Engineer: An arginine sits on a loop at the site, beside a helix bearing an asparagine and a phenylalanine. The target is an SGNH hydrolase-type esterase domain-containing protein from Flavobacteriaceae, and the binder is a nanobody.

The target sequence: MRTPLFLAICFILMSCSSGKNTFSDSNNPKPSIESKPAFHYLALGDSYTVGESVPNDQSFPAQLKDSLQTSLNTSIALEIIAVTGWRTDNLQNALESGTKRASYDLVTLLIGVNNQFQNRPFDQYEKEFPELLERAIVLANGSPKNVLVVSIPDYAFTPFGQNRDVEKISNEIDVYNEFAATVAKDNGVPFVYITDITRKGLEDPSLVANDVLHPSKKAYNEFAKRIYPLVFPLFK

The starting nanobody: QVQLVESGGGLVQVGGSLRLSCVVSGSVDSILAIGWYRQAPGKRREMVADIVGDDYKDYAGSVKGRFTISRDNAKKTSYLQMNNVKPEDTGVYYCRLIYKGDYWGQGTQVTVSS

Here is the predicted structure of the unmutated complex.
């Protein structure tokens, strides 16, 4: 019952609807009331990108956008293509339906935990993740340095995950992340590790949302803080 | 308000069968997981079976091949079919729902008699 087009439409309406300035006057400088954003950020993923169980403005892409806008005194249009439960194949299908823009200044890619969570064969990830990374590079105007791969979370360190085979989960999460990091490196794409933050969810319960599975807004703040210095140069 | 009501527990002989039901009430529109947990006397609560994501079913090793989880989305009901029950299956069985929060039923007792 998930609709990636519906979610994309919602973010388009929320992120970009206020940005257009259709009149031109030589005395109207662009900066303070300008309705067009200076930069465009596309966040690709699943529940860990859309911010399942936290308010939409508290997901890591939303928090990152806010931090960058404040620090740079600029405007960033955020588009999120992510739905709870998405695997690599779901995200591929959504991207084949299109994006709001042909190119973006930043593309983040956090995908694969649901391949593991839903017990999909690893060879599906081996095929589809590199294809998604290539698509992300195209969406970053062909610039691998403008794409950031984010490691997938380890949900074994949550109350939900503790009732499962925690060793199997953590080992397979490491396998997924090692592969993703290798593919990112081979394509000149930066990789950021946030899995360690999620592995603190038992010792610091404030890192886990009320659904006892997904990160809290505090954990997403830690994601955003770690990502920020890696992407800040793209917005200068 | 979301509530879970289990039913179908009771006394069952070794080798017998029992079907548990969990009805979800309240306003729910998307469920991350629904499943069954059990707590034997003196032991920790353990996962028995759940349905996750696109209807992926997961089972504890101790019940695999004997228990079957299912759901009827129209009735907002999850079922646990327990076949070939063993004495170690005795315990309180809880329905659990992950939906914008973590919800538990009150539990239903299953007692396997030899």
């Amino acid at each position: 019952m998930r609709t990636p087009l519906f979610l994309a439409i919602c973010f388009i309406l929320m992120s970009c609807s206020s940005g257009k300035n259709t009149f031109s006057d030589s005395n109207n400088p662009k900066p303070s009331i300008e309705s067009k954003p200076a930069f465009h950020y596309l966040a690709l993923g699943d529940s860990y990108t859309v911010g399942e169980s936290v308010p939409n403005d508290q997901s890591f892409p939303a928090q990152l956008k806010d931090s960058l806008q404040t620090s740079l005194n600029t405007s960033i249009a955020l588009e999120i293509i992510a739905v709870t439960g998405w695997r690599t194949d779901n995200l591929q299908n959504a991207l084949e339906s299109g994006t709001k823009r042909a190119s973006y200044d930043l593309v983040t890619l956090l995908i694969g935990v649901n391949n593991q969570f839903q017990n999909r064969p690893f060879d599906q990830y081996e095929k589809e993740f590199p294809e998604l990374l290539e698509r992300a590079i195209v969406l970053a105007n062909g610039s691998p340095k403008n794409v950031l791969v984010v490691s997938i979370p380890d949900y074994a360190f949550t109350p939900f995950g503790q009732n499962r085979d925690v060793e199997k989960i953590s080992n397979e999460i490491d396998v997924y992340n090692e592969f993703a990091a290798t593919v990112a490196k081979d394509n000149g794409v930066p990789f950021v590790y946030i899995t360690d933050i999620t592995r603190k969810g038992l010792e610091d319960p404030s890192l886990v949302a009320n659904d006892v599975l997904h990160p809290s807004k505090k954990a997403y703040n830690e994601f955003a803080k770690r990502i920020y210095p890696l992407v800040f140069p793209l917005f200068k | 308000q979301v509530q879970l009501v289990e039913s179908g527990g009771g006394l069952v002989q070794v080798g017998g069968s029992l079907r548990l039901s969990c009805v979800v009430s309240g306003s729910v529109d998307s469920i991350l997981a629904i499943g069954w947990y059990r707590q034997a006397p003196g032991k920790r609560r353990e996962m028995v079976a759940d349905i996750v994501g696109d209807d992926y079913k997961d089972y504890a090793g101790s019940v695999k091949g004997r228990f079957t989880i299912s759901r009827d989305n129209a009735k907002k009901t999850s079922y646990l079919q327990m076949n070939n029950v063993k004495p170690e299956d005795t315990g309180v069985y809880y329905c659990r729902l992950i939906y914008k929060g973590d919800y538990w039923g009150q539990g239903t007792q299953v007692t396997v008699s030899s």

Analyst: Every structure and outcome here is computed, with no binding measurement behind it. Numbering runs sequentially along each chain, not by an antibody scheme. Each variant is compared with the baseline, the best design so far. Initially that is the starting nanobody, which has no reliable placement on the target.

Engineer: What does R96T do in the binder's CDR3?

Analyst: It is predicted to be deleterious. A long, positive side chain becomes short and neutral, but neither design docks convincingly, so contacts cannot explain the result. R96 stays.

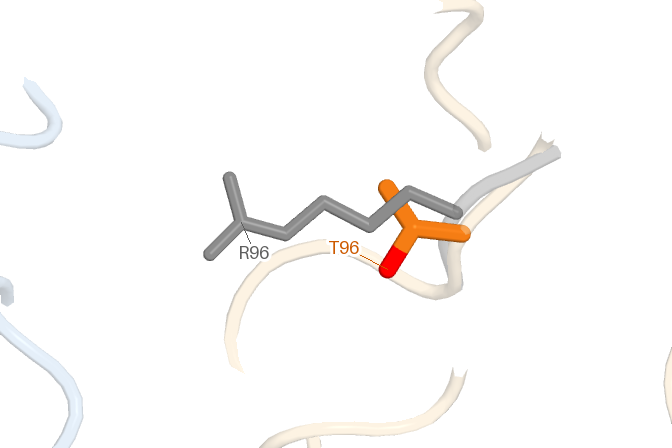
R96T, with the old side chain gray and the new one orange; target residues, blue in close-ups, are too distant to appear here. The close-ups each come from a single predicted structure, whose polar contacts are dashed; some don't hold up in repeat predictions, and the text doesn't count them.

Engineer: And V52W+D102I, in CDR2 and CDR3?

Analyst: That pair is expected to hurt. It adds hydrophobic bulk and removes a negative charge, yet the binder's position remains uncertain. Neither swap can be blamed separately, and neither is kept.

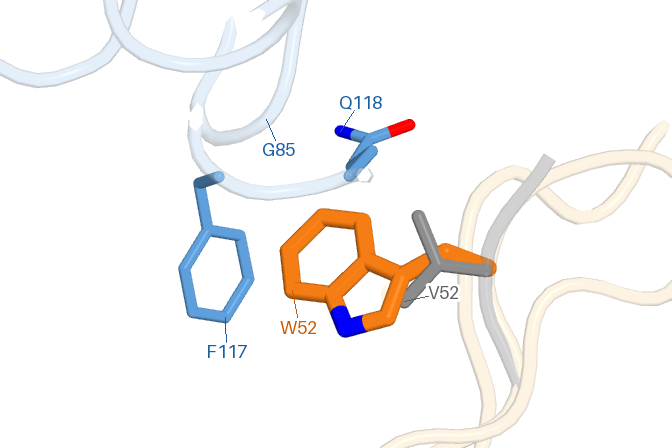
V52W with target G85, F117 and Q118.

Engineer: What about Y56F+Y99W, in the same two loops?

Analyst: This variant is predicted to strengthen binding greatly and becomes the baseline. The nanobody now has a defined pose, with its F56 against F117 and Q118 on a target helix, while its W99 makes no consistent contact. Dropping the tyrosine hydroxyl may suit a ring lying against another phenylalanine, but the swaps arrive together, so the credit belongs to the pair.

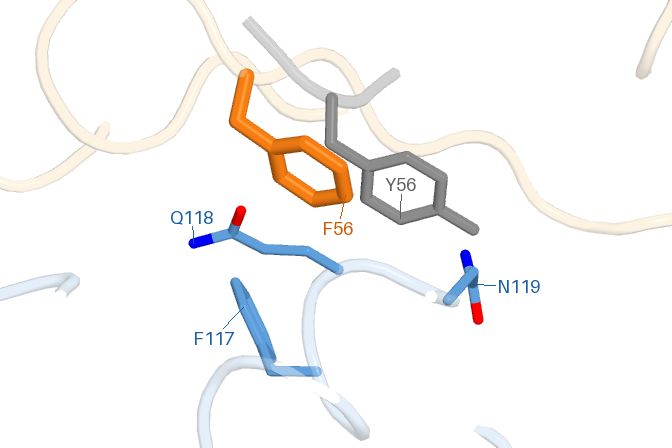
Y56F with target F117, Q118 and N119.

Engineer: How does F56Y+I98L compare with that?

Analyst: It is predicted to weaken binding, so the baseline stands. The restored tyrosine keeps target Q118 but loses F117. In CDR3, I98 rests against target F160 and D211, whereas leucine reaches only F160. The binder's framework M47 also loses its backbone hydrogen bond to target N163 and its contact with R164, although binder L32 picks up target E52. The hydroxyl, the altered branching or both may disturb the fit.

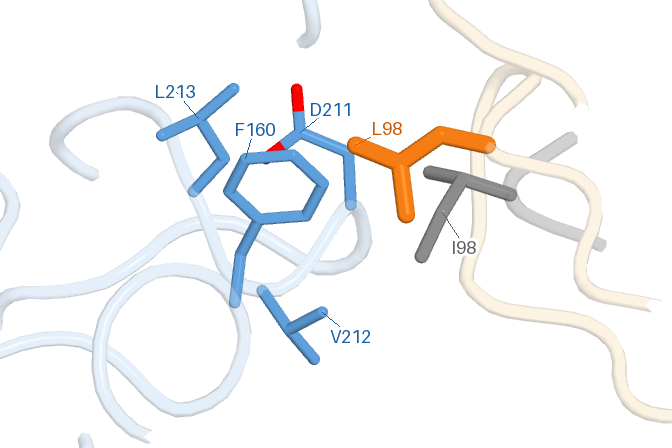
I98L with target F160, D211, V212 and L213.

Engineer: What happens with G101N in CDR3?

Analyst: It is expected to hurt badly. Binder G101 only grazes target N210, yet with asparagine the nanobody has no dependable pose. Perhaps there is little room for a side chain, or the loop needs backbone angles that favor glycine. G101 remains.

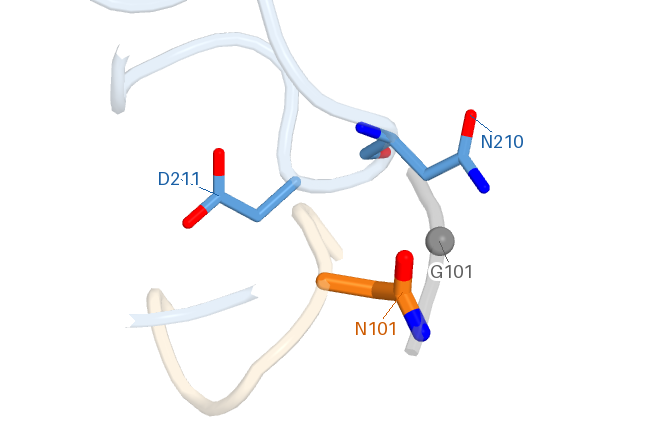
G101N with target N210 and D211.

Engineer: And F56M in CDR2?

Analyst: That swap is predicted to be strongly deleterious. The binder's ring lies against target F117 and Q118, and with methionine the docking becomes uncertain. A flexible, hydrophobic chain seems a poor substitute for a flat aromatic face, so F56 is retained.

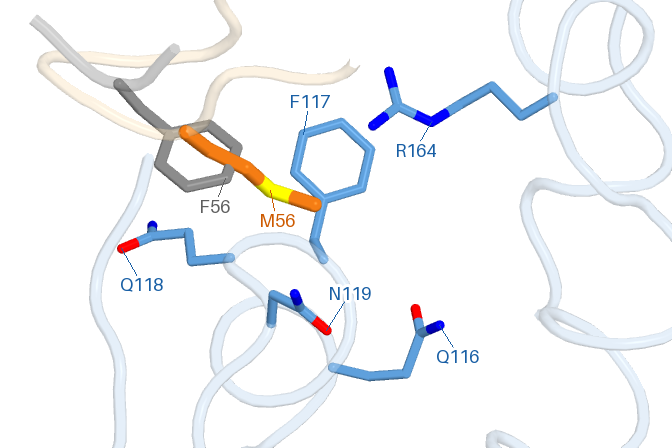
F56M with target Q116, F117, Q118, N119 and R164.

Engineer: What does R96M do on this baseline?

Analyst: Binding is predicted to weaken sharply, and the swap is dropped. Binder R96 hydrogen-bonds to target N163, while the methionine variant finds no clear placement. Methionine offers much of the length but lacks the charge and the hydrogen-bond donors, which suggests that arginine's polar tip matters.

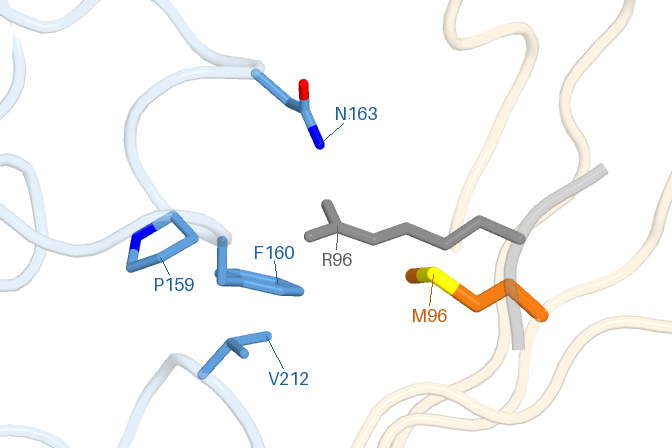
R96M with target P159, F160, N163 and V212.

Engineer: How about D50N+G101K, in CDR2 and CDR3?

Analyst: Together they are expected to hurt a great deal. Binder D50 forms a salt bridge with target R164, the loop arginine, and asparagine removes the charge it needs. Lysine meanwhile replaces the small glycine beside target N210. No trustworthy pose remains, and either swap could be responsible. Both are left behind.

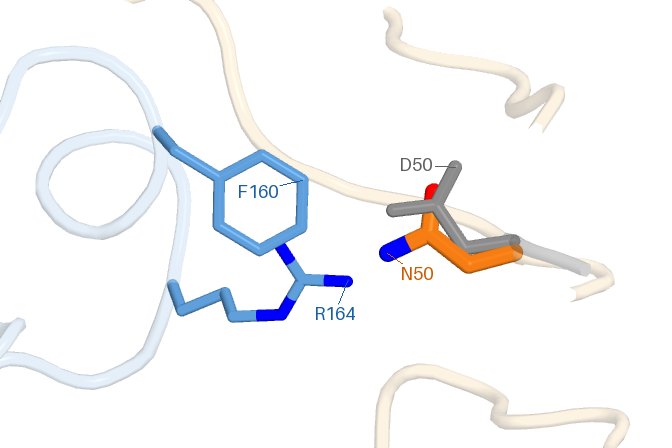
D50N with target F160 and R164.

Engineer: What comes of G53V in CDR2?

Analyst: It is predicted to be beneficial and joins the baseline. Glycine has no lasting contact here, while valine settles against T84 on a target loop. Binder L32 also gains contact with target E52. A small, branched side chain plausibly fills space beside the threonine's methyl group.

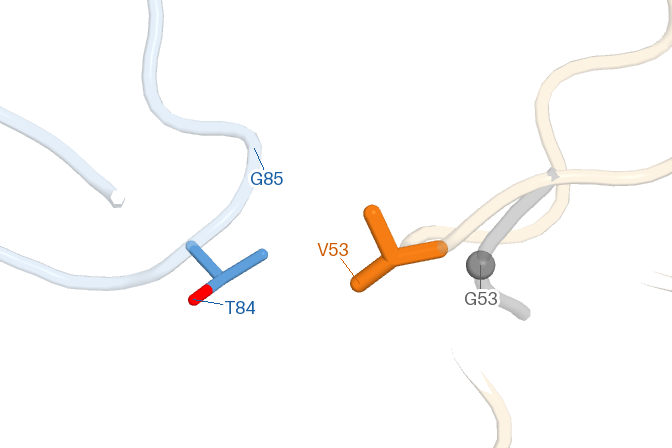
G53V with target T84 and G85.

Engineer: And R96H in CDR3?

Analyst: Histidine is predicted to weaken binding greatly, so arginine stays. The hydrogen bond to target N163 disappears, H96 finds no regular partner, and the pose shifts. In the binder's framework, Y37 gains a hydrogen bond to N163, while the R45 backbone loses one. Histidine is polar, but probably too short to stand in for arginine.

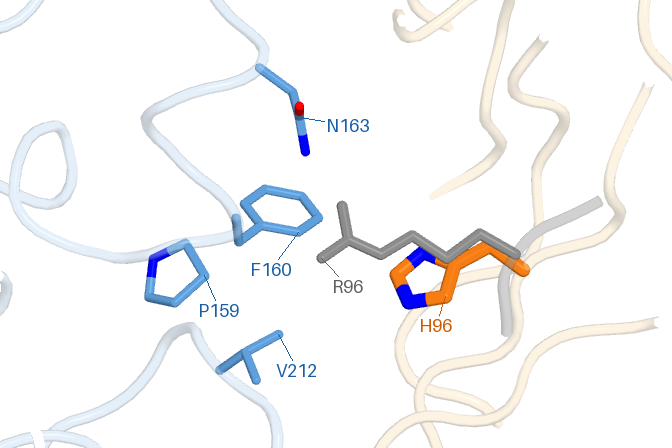
R96H with target P159, F160, N163 and V212.

Engineer: What does A33S do in CDR1?

Analyst: It is expected to help, and is carried forward. Alanine sits against target F160, whereas serine only brushes that ring. The swap adds a hydroxyl with little bulk, but no new hydrogen bond to the target appears, so the contacts do not explain the gain.

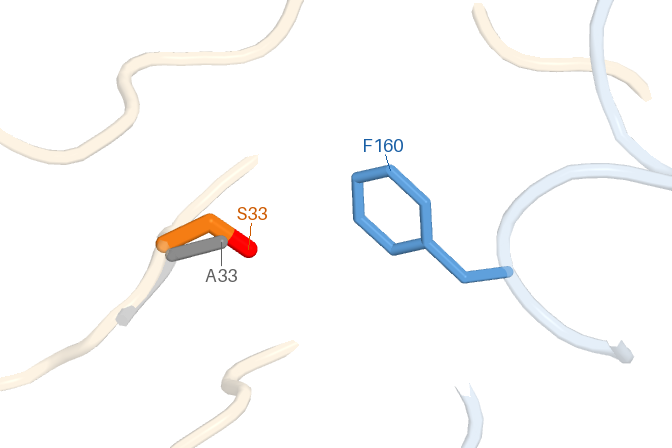
A33S with target F160.

Engineer: How does D50Q fare in CDR2?

Analyst: It is predicted to be highly deleterious. Glutamine can form hydrogen bonds, but it is longer than aspartate and cannot make the salt bridge to target R164. The binder loses its defined pose from this swap alone, which points to a need for aspartate's charge or geometry. The baseline keeps D50.

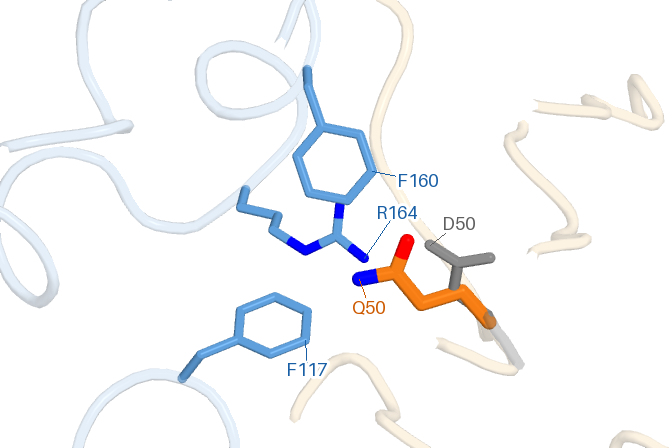
D50Q with target F117, F160 and R164.

Engineer: And D50V at the same position?

Analyst: Valine is also expected to hurt severely and is set aside. The salt bridge to target R164 is gone, V50 has no persistent contact, and the nanobody docks differently. Since both polar and nonpolar replacements fare poorly, the missing negative charge is the likeliest common cause.

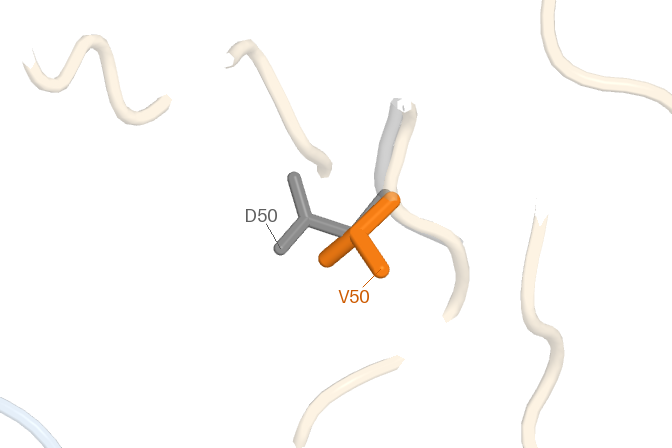
D50V, with no target residue near enough to be drawn.

Engineer: What about V53Y+R96I, in CDR2 and CDR3?

Analyst: The pair is predicted to weaken binding by a wide margin, and neither swap is adopted. In the baseline, binder V53 now only skims target T84 and G85, while binder R96 hydrogen-bonds to target N163. The variant cannot be placed reliably. Losing arginine could be enough, given the other swaps there, so the effect of tyrosine remains unknown.

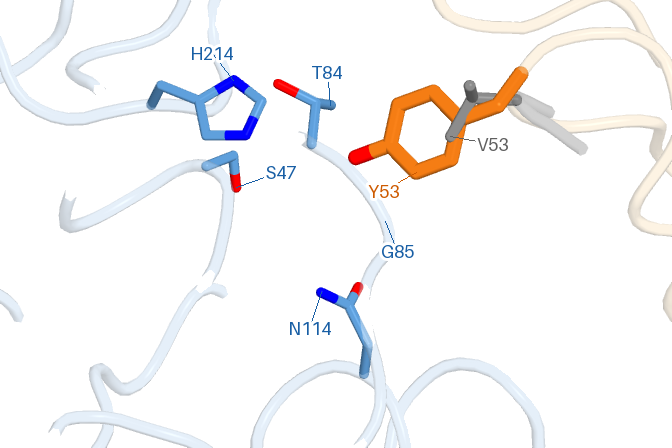
V53Y with target S47, T84, G85, N114 and H214.

Engineer: What happens with L32R in CDR1?

Analyst: It is predicted to be very deleterious, so leucine stays. In this baseline, binder L32 nestles against target D211 and H214. Arginine instead forms a salt bridge with target E52. That new charge pair apparently cannot make up for the lost packing.

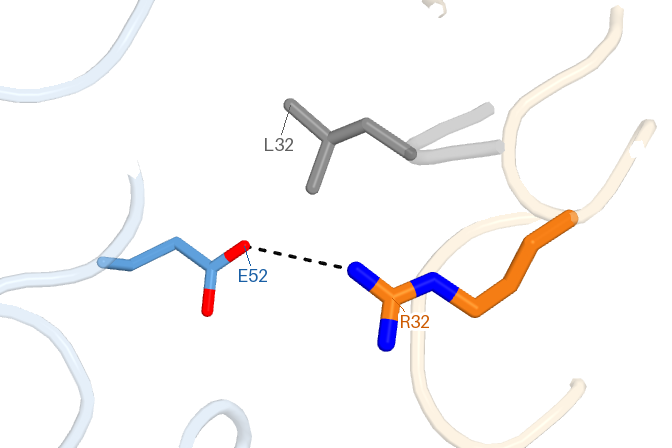
L32R with target E52.

Engineer: Which design comes out best overall?

Analyst: The one carrying A33S+G53V+Y56F+Y99W. It has a confidently modelled interface and is predicted to bind far better than the start.

Its sequence: QVQLVESGGGLVQVGGSLRLSCVVSGSVDSILSIGWYRQAPGKRREMVADIVVDDFKDYAGSVKGRFTISRDNAKKTSYLQMNNVKPEDTGVYYCRLIWKGDYWGQGTQVTVSS

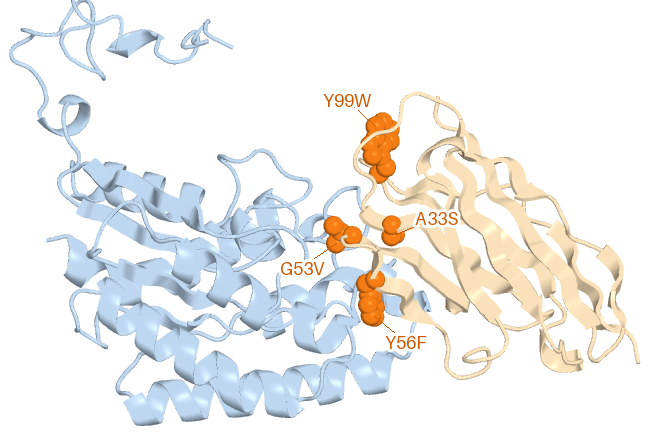
The final complex, with the target pale blue, the binder pale orange and the side chains changed from the start as orange spheres.

Engineer: So what does this target want from a binder?

Analyst: The predictions favor specific polar partners for target N163 and R164. Binder R96 hydrogen-bonds to the asparagine, and binder D50 and D58 form salt bridges with the arginine. Much of this region is held by the nanobody's framework: Y37 hydrogen-bonds to target R164, the backbones of R45 and M47 to target N163, and R44 to the backbone of target Q162. No variant changes those framework residues, so their importance is inferred from contacts alone.

Around that polar core, the predictions favor hydrophobic side chains of particular shapes. Binder F56 and V52 cover target F117, binder I98 meets target F160 and D211, and binder L32 lies against target D211 and H214. They also favor compact residues nearby on the binder: valine over glycine at 53, serine over alanine at 33, and glycine at 101. W99 is retained, though its own contribution is unresolved.

Engineer: And what should a designer avoid?

Analyst: The predictions argue against neutralizing binder D50, replacing R96 with shorter, uncharged residues, trading the F56 ring for a flexible chain, or enlarging G101. They also warn against judging a swap by one new contact, since L32R gains a salt bridge and is still expected to bind much more weakly.